The binder covers an arginine-rich surface of an ArsR family transcriptional regulator from Pseudomonadota, where helices and their adjoining loops also expose leucine, alanine, proline and a few acidic side chains.

Target sequence: MDTEDTIAVLSAIAQPTRLAAFRLLARAEPRGISAGDLARRLDVPQNTLSSHLAVLAQAGLVRGERRSRSIIYRPDLSGVREAVLFLLADCCDGRPEICAPVRDTLSRLCQPDEEACCK

The starting design is an antibody Fv: VH: EVQLVQSGAEVKKPGSSVKVSCKASGGTSSNYEISWVRQAPGQGLEWMGGIIISRGYPNYAQKFQGRVTITADESTSTAYMELSSLRSEDTAVYYCARNDLDEDDVGYYFESWGQGTLVTVSS VL: NFMLTQPHSVSESPGKTVTISCTRSSGSIEHQYVYWYQQRPGSAPTTVIYRDDERPSGVPDRFSGSIDSSSNSASLTISGLKTEDEADYYCQSDDVYLDRAVFGGGTKLTVL

Computed backbone of the complex, before any changes:
Amino acid sequence: MDTEDTIAVLSAIAQPTRLAAFRLLARAEPRGISAGDLARRLDVPQNTLSSHLAVLAQAGLVRGERRSRSIIYRPDLSGVREAVLFLLADCCDGRPEICAPVRDTLSRLCQPDEEACCK
Amino acid sequence: EVQLVQSGAEVKKPGSSVKVSCKASGGTSSNYEISWVRQAPGQGLEWMGGIIISRGYPNYAQKFQGRVTITADESTSTAYMELSSLRSEDTAVYYCARNDLDEDDVGYYFESWGQGTLVTVSS
Amino acid sequence: NFMLTQPHSVSESPGKTVTISCTRSSGSIEHQYVYWYQQRPGSAPTTVIYRDDERPSGVPDRFSGSIDSSSNSASLTISGLKTEDEADYYCQSDDVYLDRAVFGGGTKLTVL
């Protein structure tokens, strides 16, 4: 993940509705949440939520999965992990007591893809 | 059936810390959250924060940010709440409560409660 | 953020009906579930209403919940009031944007 990708991820979640949507999806793992249910819980019109989901999806933070007749959204936690690791890339040398616990916690969120997880 | 068993009552001096444990047993879900809710004498219920036991990642109420630390040990099904810099107004009963996240509702619902732990802060 | 406002106390005679209100100060009450808890002195709270209007197993059918979108409030109604219903009652809902639980201030029910 480079600087531009990191900016895209951070920009996508730096908005109240998108942050709340992402956190609701994280709580619902692995079940996911439909766009309609997200809109209802976030108290926003469904077309407004669709625009927010598109921004999150373009940043690689959410994905839609078809289940029966519905599209269910789930978070992609690897994008957030990589963005945080990018921010911390140079700081652990100076403050390992702060950075190491964060890196260890994020490693537990990894998929078994060795290039997307901690090396 | 879910049961939540908390550690015993404590008497503390101002400025010290307290750590309360909450051990969960029973139930069929491994995906659940333990929240901490306190109640000062004669007062209402106040949510302090919570942790999803399998993820080890706490969420705190703003009022307690910086003074409360919530942790979990998934291998023992135990959550902990530590409150630092205790003051007399921290005298309260501290409850843990459980929310199973396998339901259709991903919000906060406190289905099961611990017996409560009285923390008394006095000089 | 928002508040849930309940009356401080209500009282009524055995056999009568009481209604305890829970008014949400901002955001729509109908878009987040409301839960109702009963707490007797010295005891932990227990659920009497789940998801606005459902009763958990073991809760008498004289307990009911409802939502009124026009007043932005939830209500707990106890019919056929019994002396054992004397307790504190709390409503609770979510602040989804702050990712926290919010309790109402509680209502002391006295059965005269």

Every structure here is predicted, and every outcome is a model's judgement of the interface rather than a measurement. Numbering runs sequentially along each chain; binder residues are marked VH or VL, and unmarked residues belong to the target. Each mutant is made from and compared with the parent, the best design so far.

Problem: What does VL H31S, in CDR-L1, do to the starting design?

Solution: The mutant ranks higher and becomes the parent. Histidine lies against target R40 and D43 and hydrogen-bonds to D43. Serine keeps only the contact with D43 and a backbone hydrogen bond to R40, while VH D105 loses its salt bridge to R41. These losses do not explain the gain, though a small side chain may fit more easily here.

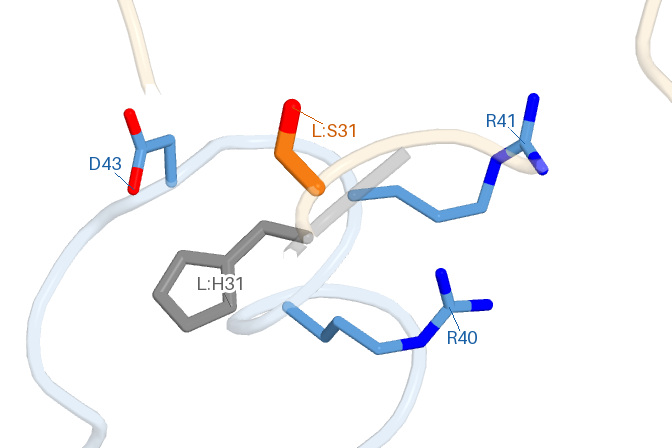
VL H31S beside target R40, R41 and D43, with the old side chain gray, the new one orange and target residues blue. Throughout, dashed lines are the polar contacts of just the one model drawn; the discussion ignores those that don't recur across predictions.

Problem: How does VH Y57T, in CDR-H2, compare with the parent?

Solution: It is predicted to be neutral, so the parent stays. Tyrosine rests on target T105, whereas the shorter threonine makes no lasting contact. That ring contact appears to contribute little.

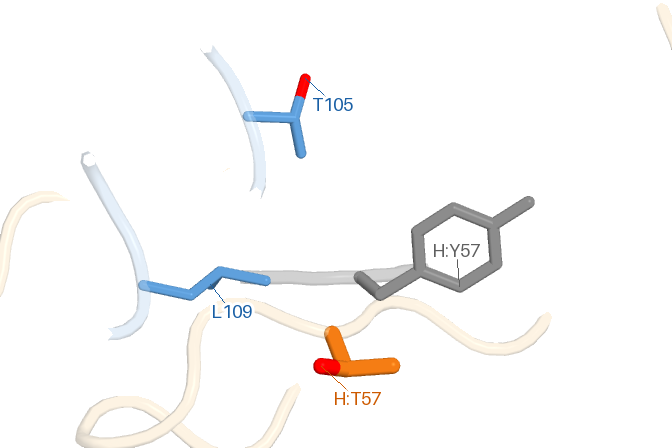
VH Y57T with target T105 and L109.

Problem: VL E30W/Y97F alters CDR-L1 and CDR-L3 together. What follows?

Solution: The pair ranks far lower and is dropped. Tryptophan packs against target R40, which glutamate only grazes. Phenylalanine still meets P16 and A20 but loses tyrosine's contacts with T17 and L42 and, lacking a hydroxyl, the hydrogen bond to the L42 backbone. VH G107 also loses its backbone bond to target R27. The missing hydroxyl is a plausible cause, but this mutant cannot separate the two mutations.

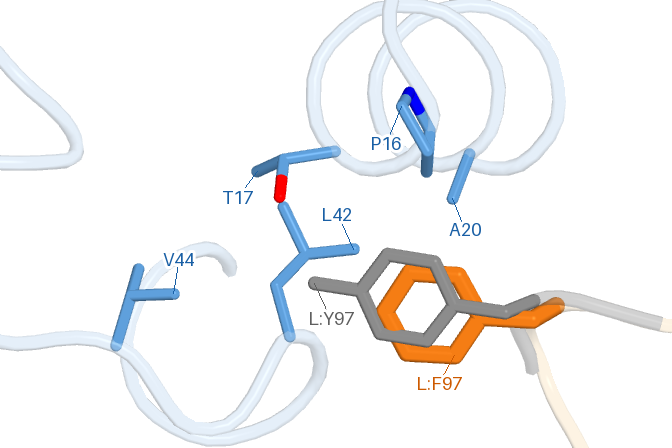
VL Y97F with target P16, T17, A20, L42 and V44.

Problem: What is the effect of VL V96F in CDR-L3?

Solution: By the model, this mutant is less likely to bind, and valine stays. Valine touches target L24; phenylalanine reaches both L24 and R41. New hydrogen bonds also join the VL E30 backbone to R40 and VL Y97 to T17. The added contacts leave the decline unexplained, although the ring may be too bulky for this spot.

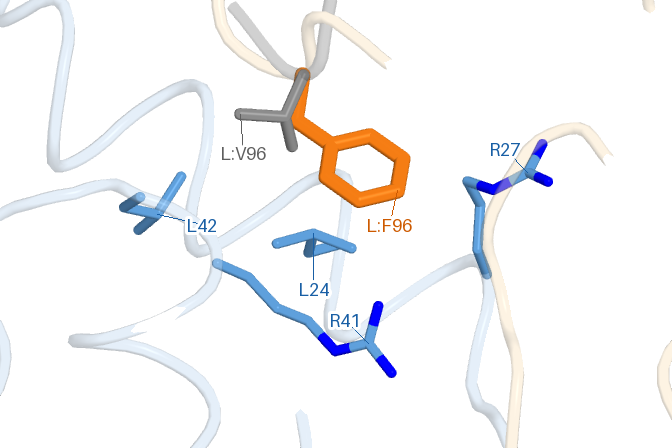
VL V96F among target L24, R27, R41 and L42.

Problem: How does VL Y97T, in the same loop, fare?

Solution: It is predicted to be strongly deleterious and is set aside. The parent's tyrosine spans target P16, T17, A20 and L42 and hydrogen-bonds to the L42 backbone. With threonine, the model cannot place the binder reliably. Threonine has a hydroxyl too, but probably lacks the reach and surface to cover this largely nonpolar patch.

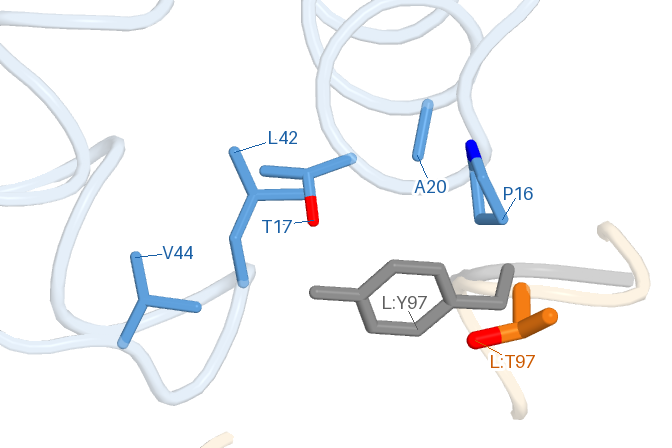
VL Y97T laid onto the parent's pose, with target P16, T17, A20, L42 and V44.

Problem: VH V106K puts a positive charge in CDR-H3. Where does it rank?

Solution: It ranks higher and is carried forward. Valine contacts target A28 and bonds through its backbone to target R27, whereas lysine has no stable partner. VH G107 loses its backbone bond to target R27 too, but VH D105 now lies against R41 and regains that salt bridge. The benefit may therefore come from a repositioned loop.

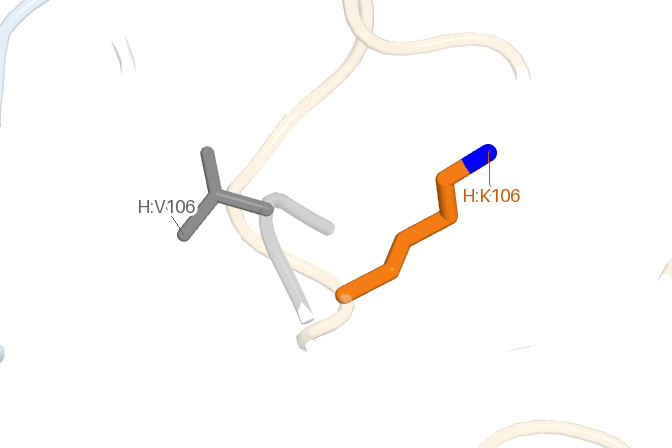
VH V106K, with the old binder laid onto the new pose and no target residue near enough to draw.

Problem: What happens with VH Y108D, further along CDR-H3?

Solution: The model finds it much less likely to bind, so tyrosine is retained. The ring's packing against target R27 gives way to salt bridges with target R27 and R41. VH D105 loses its hold on R41, and VH E103 its backbone bond to R31, while VH N31 gains a bond to the E29 backbone and VH D104 a contact with R31. Even on this basic surface, a matching charge seems a poor trade for the ring and the loop arrangement it supports.

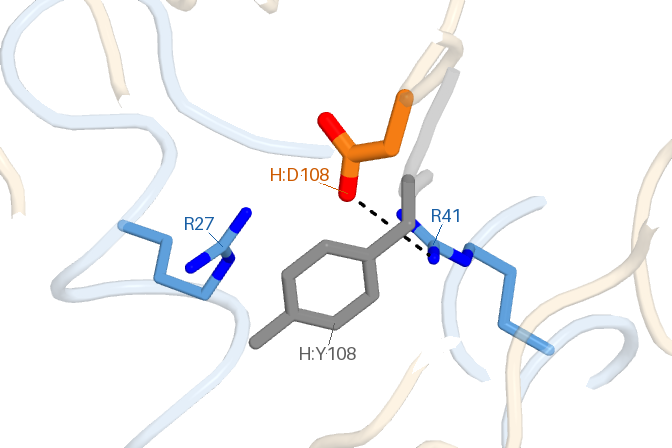
VH Y108D with target R27 and R41.

Problem: VL V96E/Y97R places opposite charges side by side in CDR-L3. What is the result?

Solution: The mutant ranks far lower and is not kept. In the parent, valine contacts target L24 and R41, and tyrosine covers P16, T17, A20 and L42. The mutant yields no dependable binding geometry. Burying charges against nonpolar residues is probably costly, though neither mutation's share can be assigned.

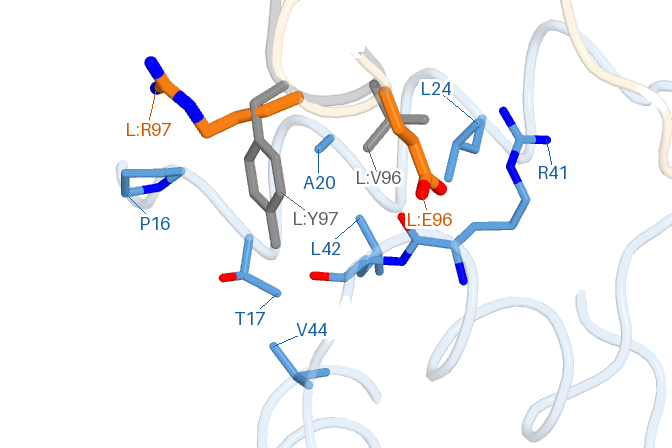
VL V96E/Y97R laid onto the parent's pose, with target P16, T17, A20, L24, R41, L42 and V44.

Problem: How does the design respond to VH G107Y in CDR-H3?

Solution: The mutation is predicted to be highly deleterious, and glycine stays. Glycine only skims target R27 and R41. Tyrosine hydrogen-bonds to R40 and leans on R41, and VH D102 gains a backbone bond to R31, but VH D105 loses both its packing and its salt bridge with R41. The ring may displace that aspartate, or the loop may need glycine's flexibility.

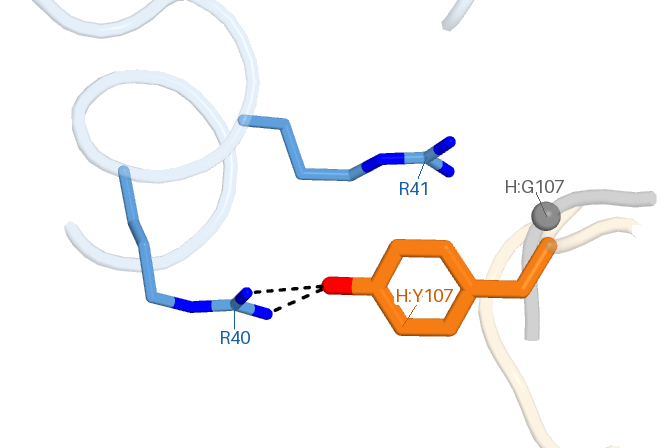
VH G107Y with target R40 and R41.

Problem: What does VH R55I/L101V, spanning CDR-H2 and CDR-H3, do?

Solution: Binding becomes far less likely, by the model, and the parent stands. The arginine hydrogen-bonds to the backbone of target A26, R27 and E29, while the leucine just brushes target R27 and R31. No trustworthy complex emerges for the mutant. Isoleucine's side chain cannot donate hydrogen bonds, which suggests a cause, but shortening the leucine could also disturb CDR-H3.

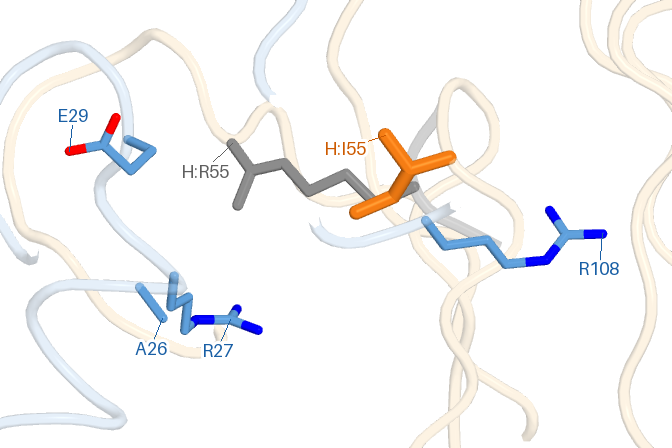
VH R55I laid onto the parent's pose, with target A26, R27, E29 and R108.

Problem: Where does VL G27R, in CDR-L1, rank?

Solution: It ranks about level with the parent and is not adopted. Arginine lies against target D43, which glycine hardly reaches, and VH D105 adds a salt bridge to R40. These extra contacts bring no clear predicted advantage.

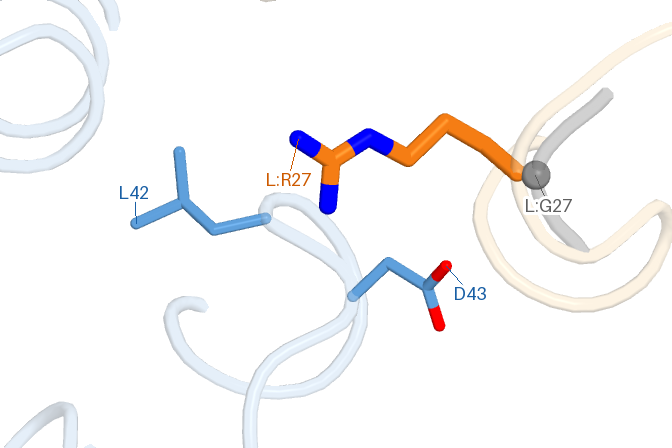
VL G27R with target L42 and D43.

Problem: VL D99N removes a charge from CDR-L3. What is the effect?

Solution: The prediction is neutral, leaving the parent unchanged. Aspartate packs against target R23 and forms a salt bridge with it; the similarly shaped asparagine keeps only the packing. The charge pairing appears dispensable.

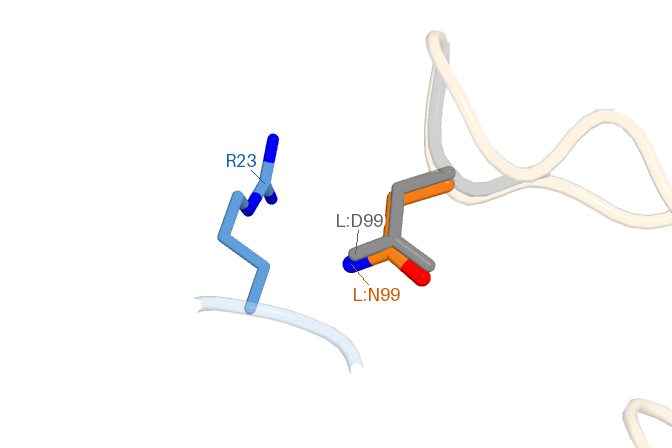
VL D99N with target R23.

Problem: VH D104S removes a charge from CDR-H3. How does it fare?

Solution: It ranks far lower, so aspartate stays. Aspartate makes only glancing contact with target R31, and serine makes none that persists, so the contacts do not account for the drop. The aspartate might shape the loop or attract the basic surface from a distance.

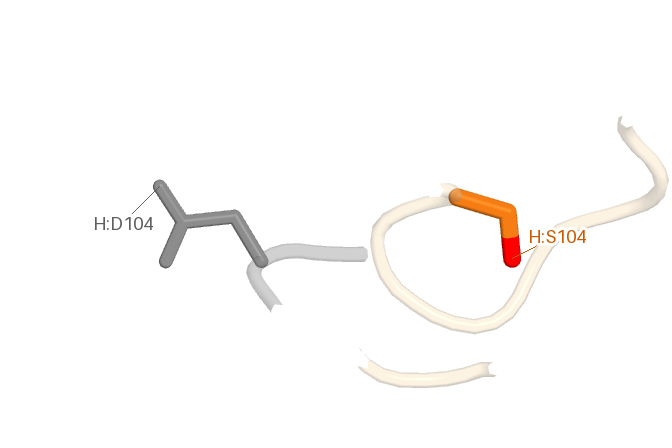
VH D104S, with the old binder laid onto the new pose and no target residue within drawing range.

Problem: What comes of VL G27R/Q32N, both in CDR-L1?

Solution: The pair is predicted to be beneficial, and this mutant becomes the parent. Arginine again meets target D43. Asparagine keeps glutamine's hydrogen bonds to R41 and its backbone but no longer packs against it, and VL V96 gains contact with L42. Since VL G27R alone is neutral, the shorter amide seems to matter, either by itself or together with the arginine.

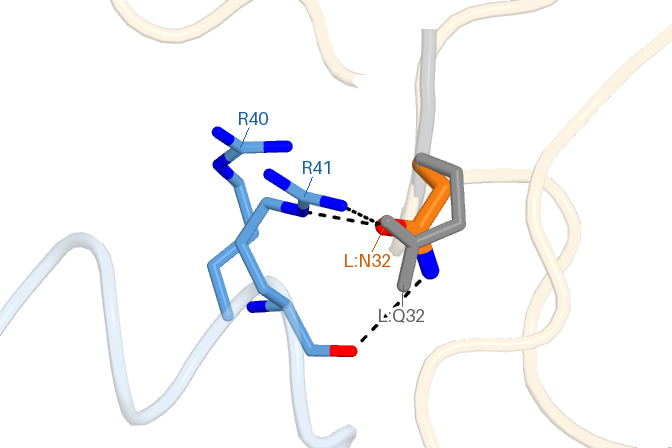
VL Q32N with target R40 and R41.

Problem: VL S31H/N32Q returns two CDR-L1 positions to their starting residues. How does it compare?

Solution: It ranks far below the parent and is discarded. Histidine restores packing with target R40 and a hydrogen bond to D43, and glutamine restores packing with R41. VH Y57 picks up L109, but VL R27 loses D43 and VL V96 loses R41. As the earlier mutants at these positions suggest, larger side chains may keep neighbouring residues from settling against the target.

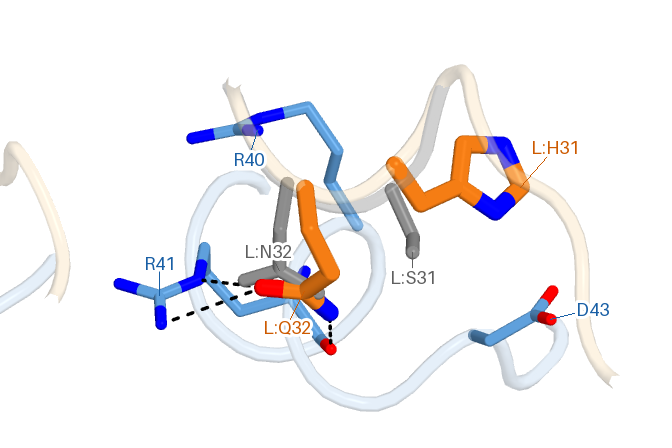
VL S31H/N32Q with target R40, R41 and D43.

Problem: What does VL D99N do in CDR-L3 of the present parent?

Solution: By the model, it is about as likely to bind, and the parent is kept. Once more the salt bridge to target R23 goes and the packing remains; this time VH Y108 also gains a hydrogen bond to target R27. The charge seems optional in both backgrounds.

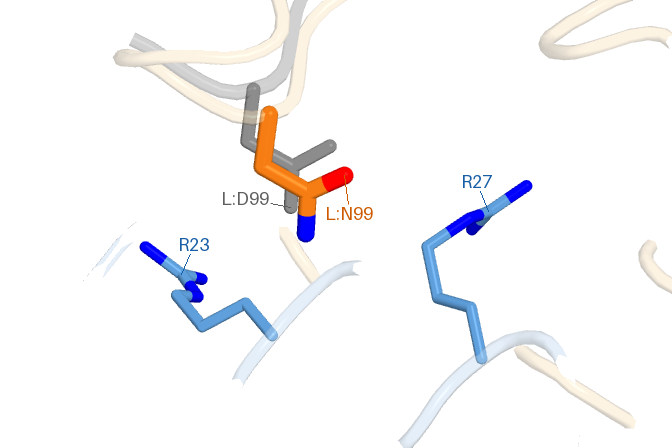
VL D99N with target R23 and R27.

The best design overall carries VH V106K and VL G27R/H31S/Q32N. It ranks far higher than the start, and its interface is predicted with moderate confidence.

Final sequence: VH: EVQLVQSGAEVKKPGSSVKVSCKASGGTSSNYEISWVRQAPGQGLEWMGGIIISRGYPNYAQKFQGRVTITADESTSTAYMELSSLRSEDTAVYYCARNDLDEDDKGYYFESWGQGTLVTVSS VL: NFMLTQPHSVSESPGKTVTISCTRSSRSIESNYVYWYQQRPGSAPTTVIYRDDERPSGVPDRFSGSIDSSSNSASLTISGLKTEDEADYYCQSDDVYLDRAVFGGGTKLTVL

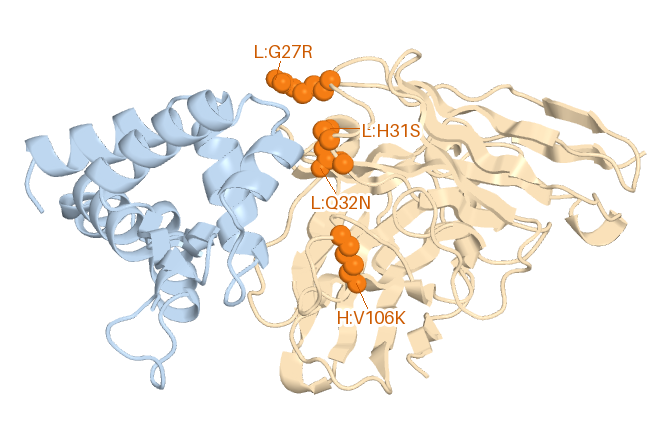
The whole final complex, with the target pale blue, the binder pale orange and side chains that differ from the start as orange spheres.

On the VL side, the predictions favor tyrosine at VL 97, covering target P16, A20 and L42 and bonding to the L42 backbone, with a compact valine at VL 96 against L24. Along target R40 to D43 they favor short polar residues, serine at VL 31 and asparagine at VL 32, the latter tested only alongside arginine at VL 27.

On the VH side, they favor tyrosine at VH 108 against target R27, glycine at VH 107, aspartate at VH 104 and lysine over valine at VH 106. Arginine at VH 55, which bonds to the target backbone, looks worth keeping, although it is changed only as part of a pair. Salt bridges from VH E33 to target R27, and from VH D105 and VL D94 to R41, appear in the final model but are not tested directly. VH 57 tolerates threonine, and VL 99 asparagine.

The predictions argue against bulk at VL 96 or VH 107, paired charges at VL 96 and 97, and swapping the tyrosine at VL 97 or VH 108 for a small polar residue, even one that forms new salt bridges with the target's arginines.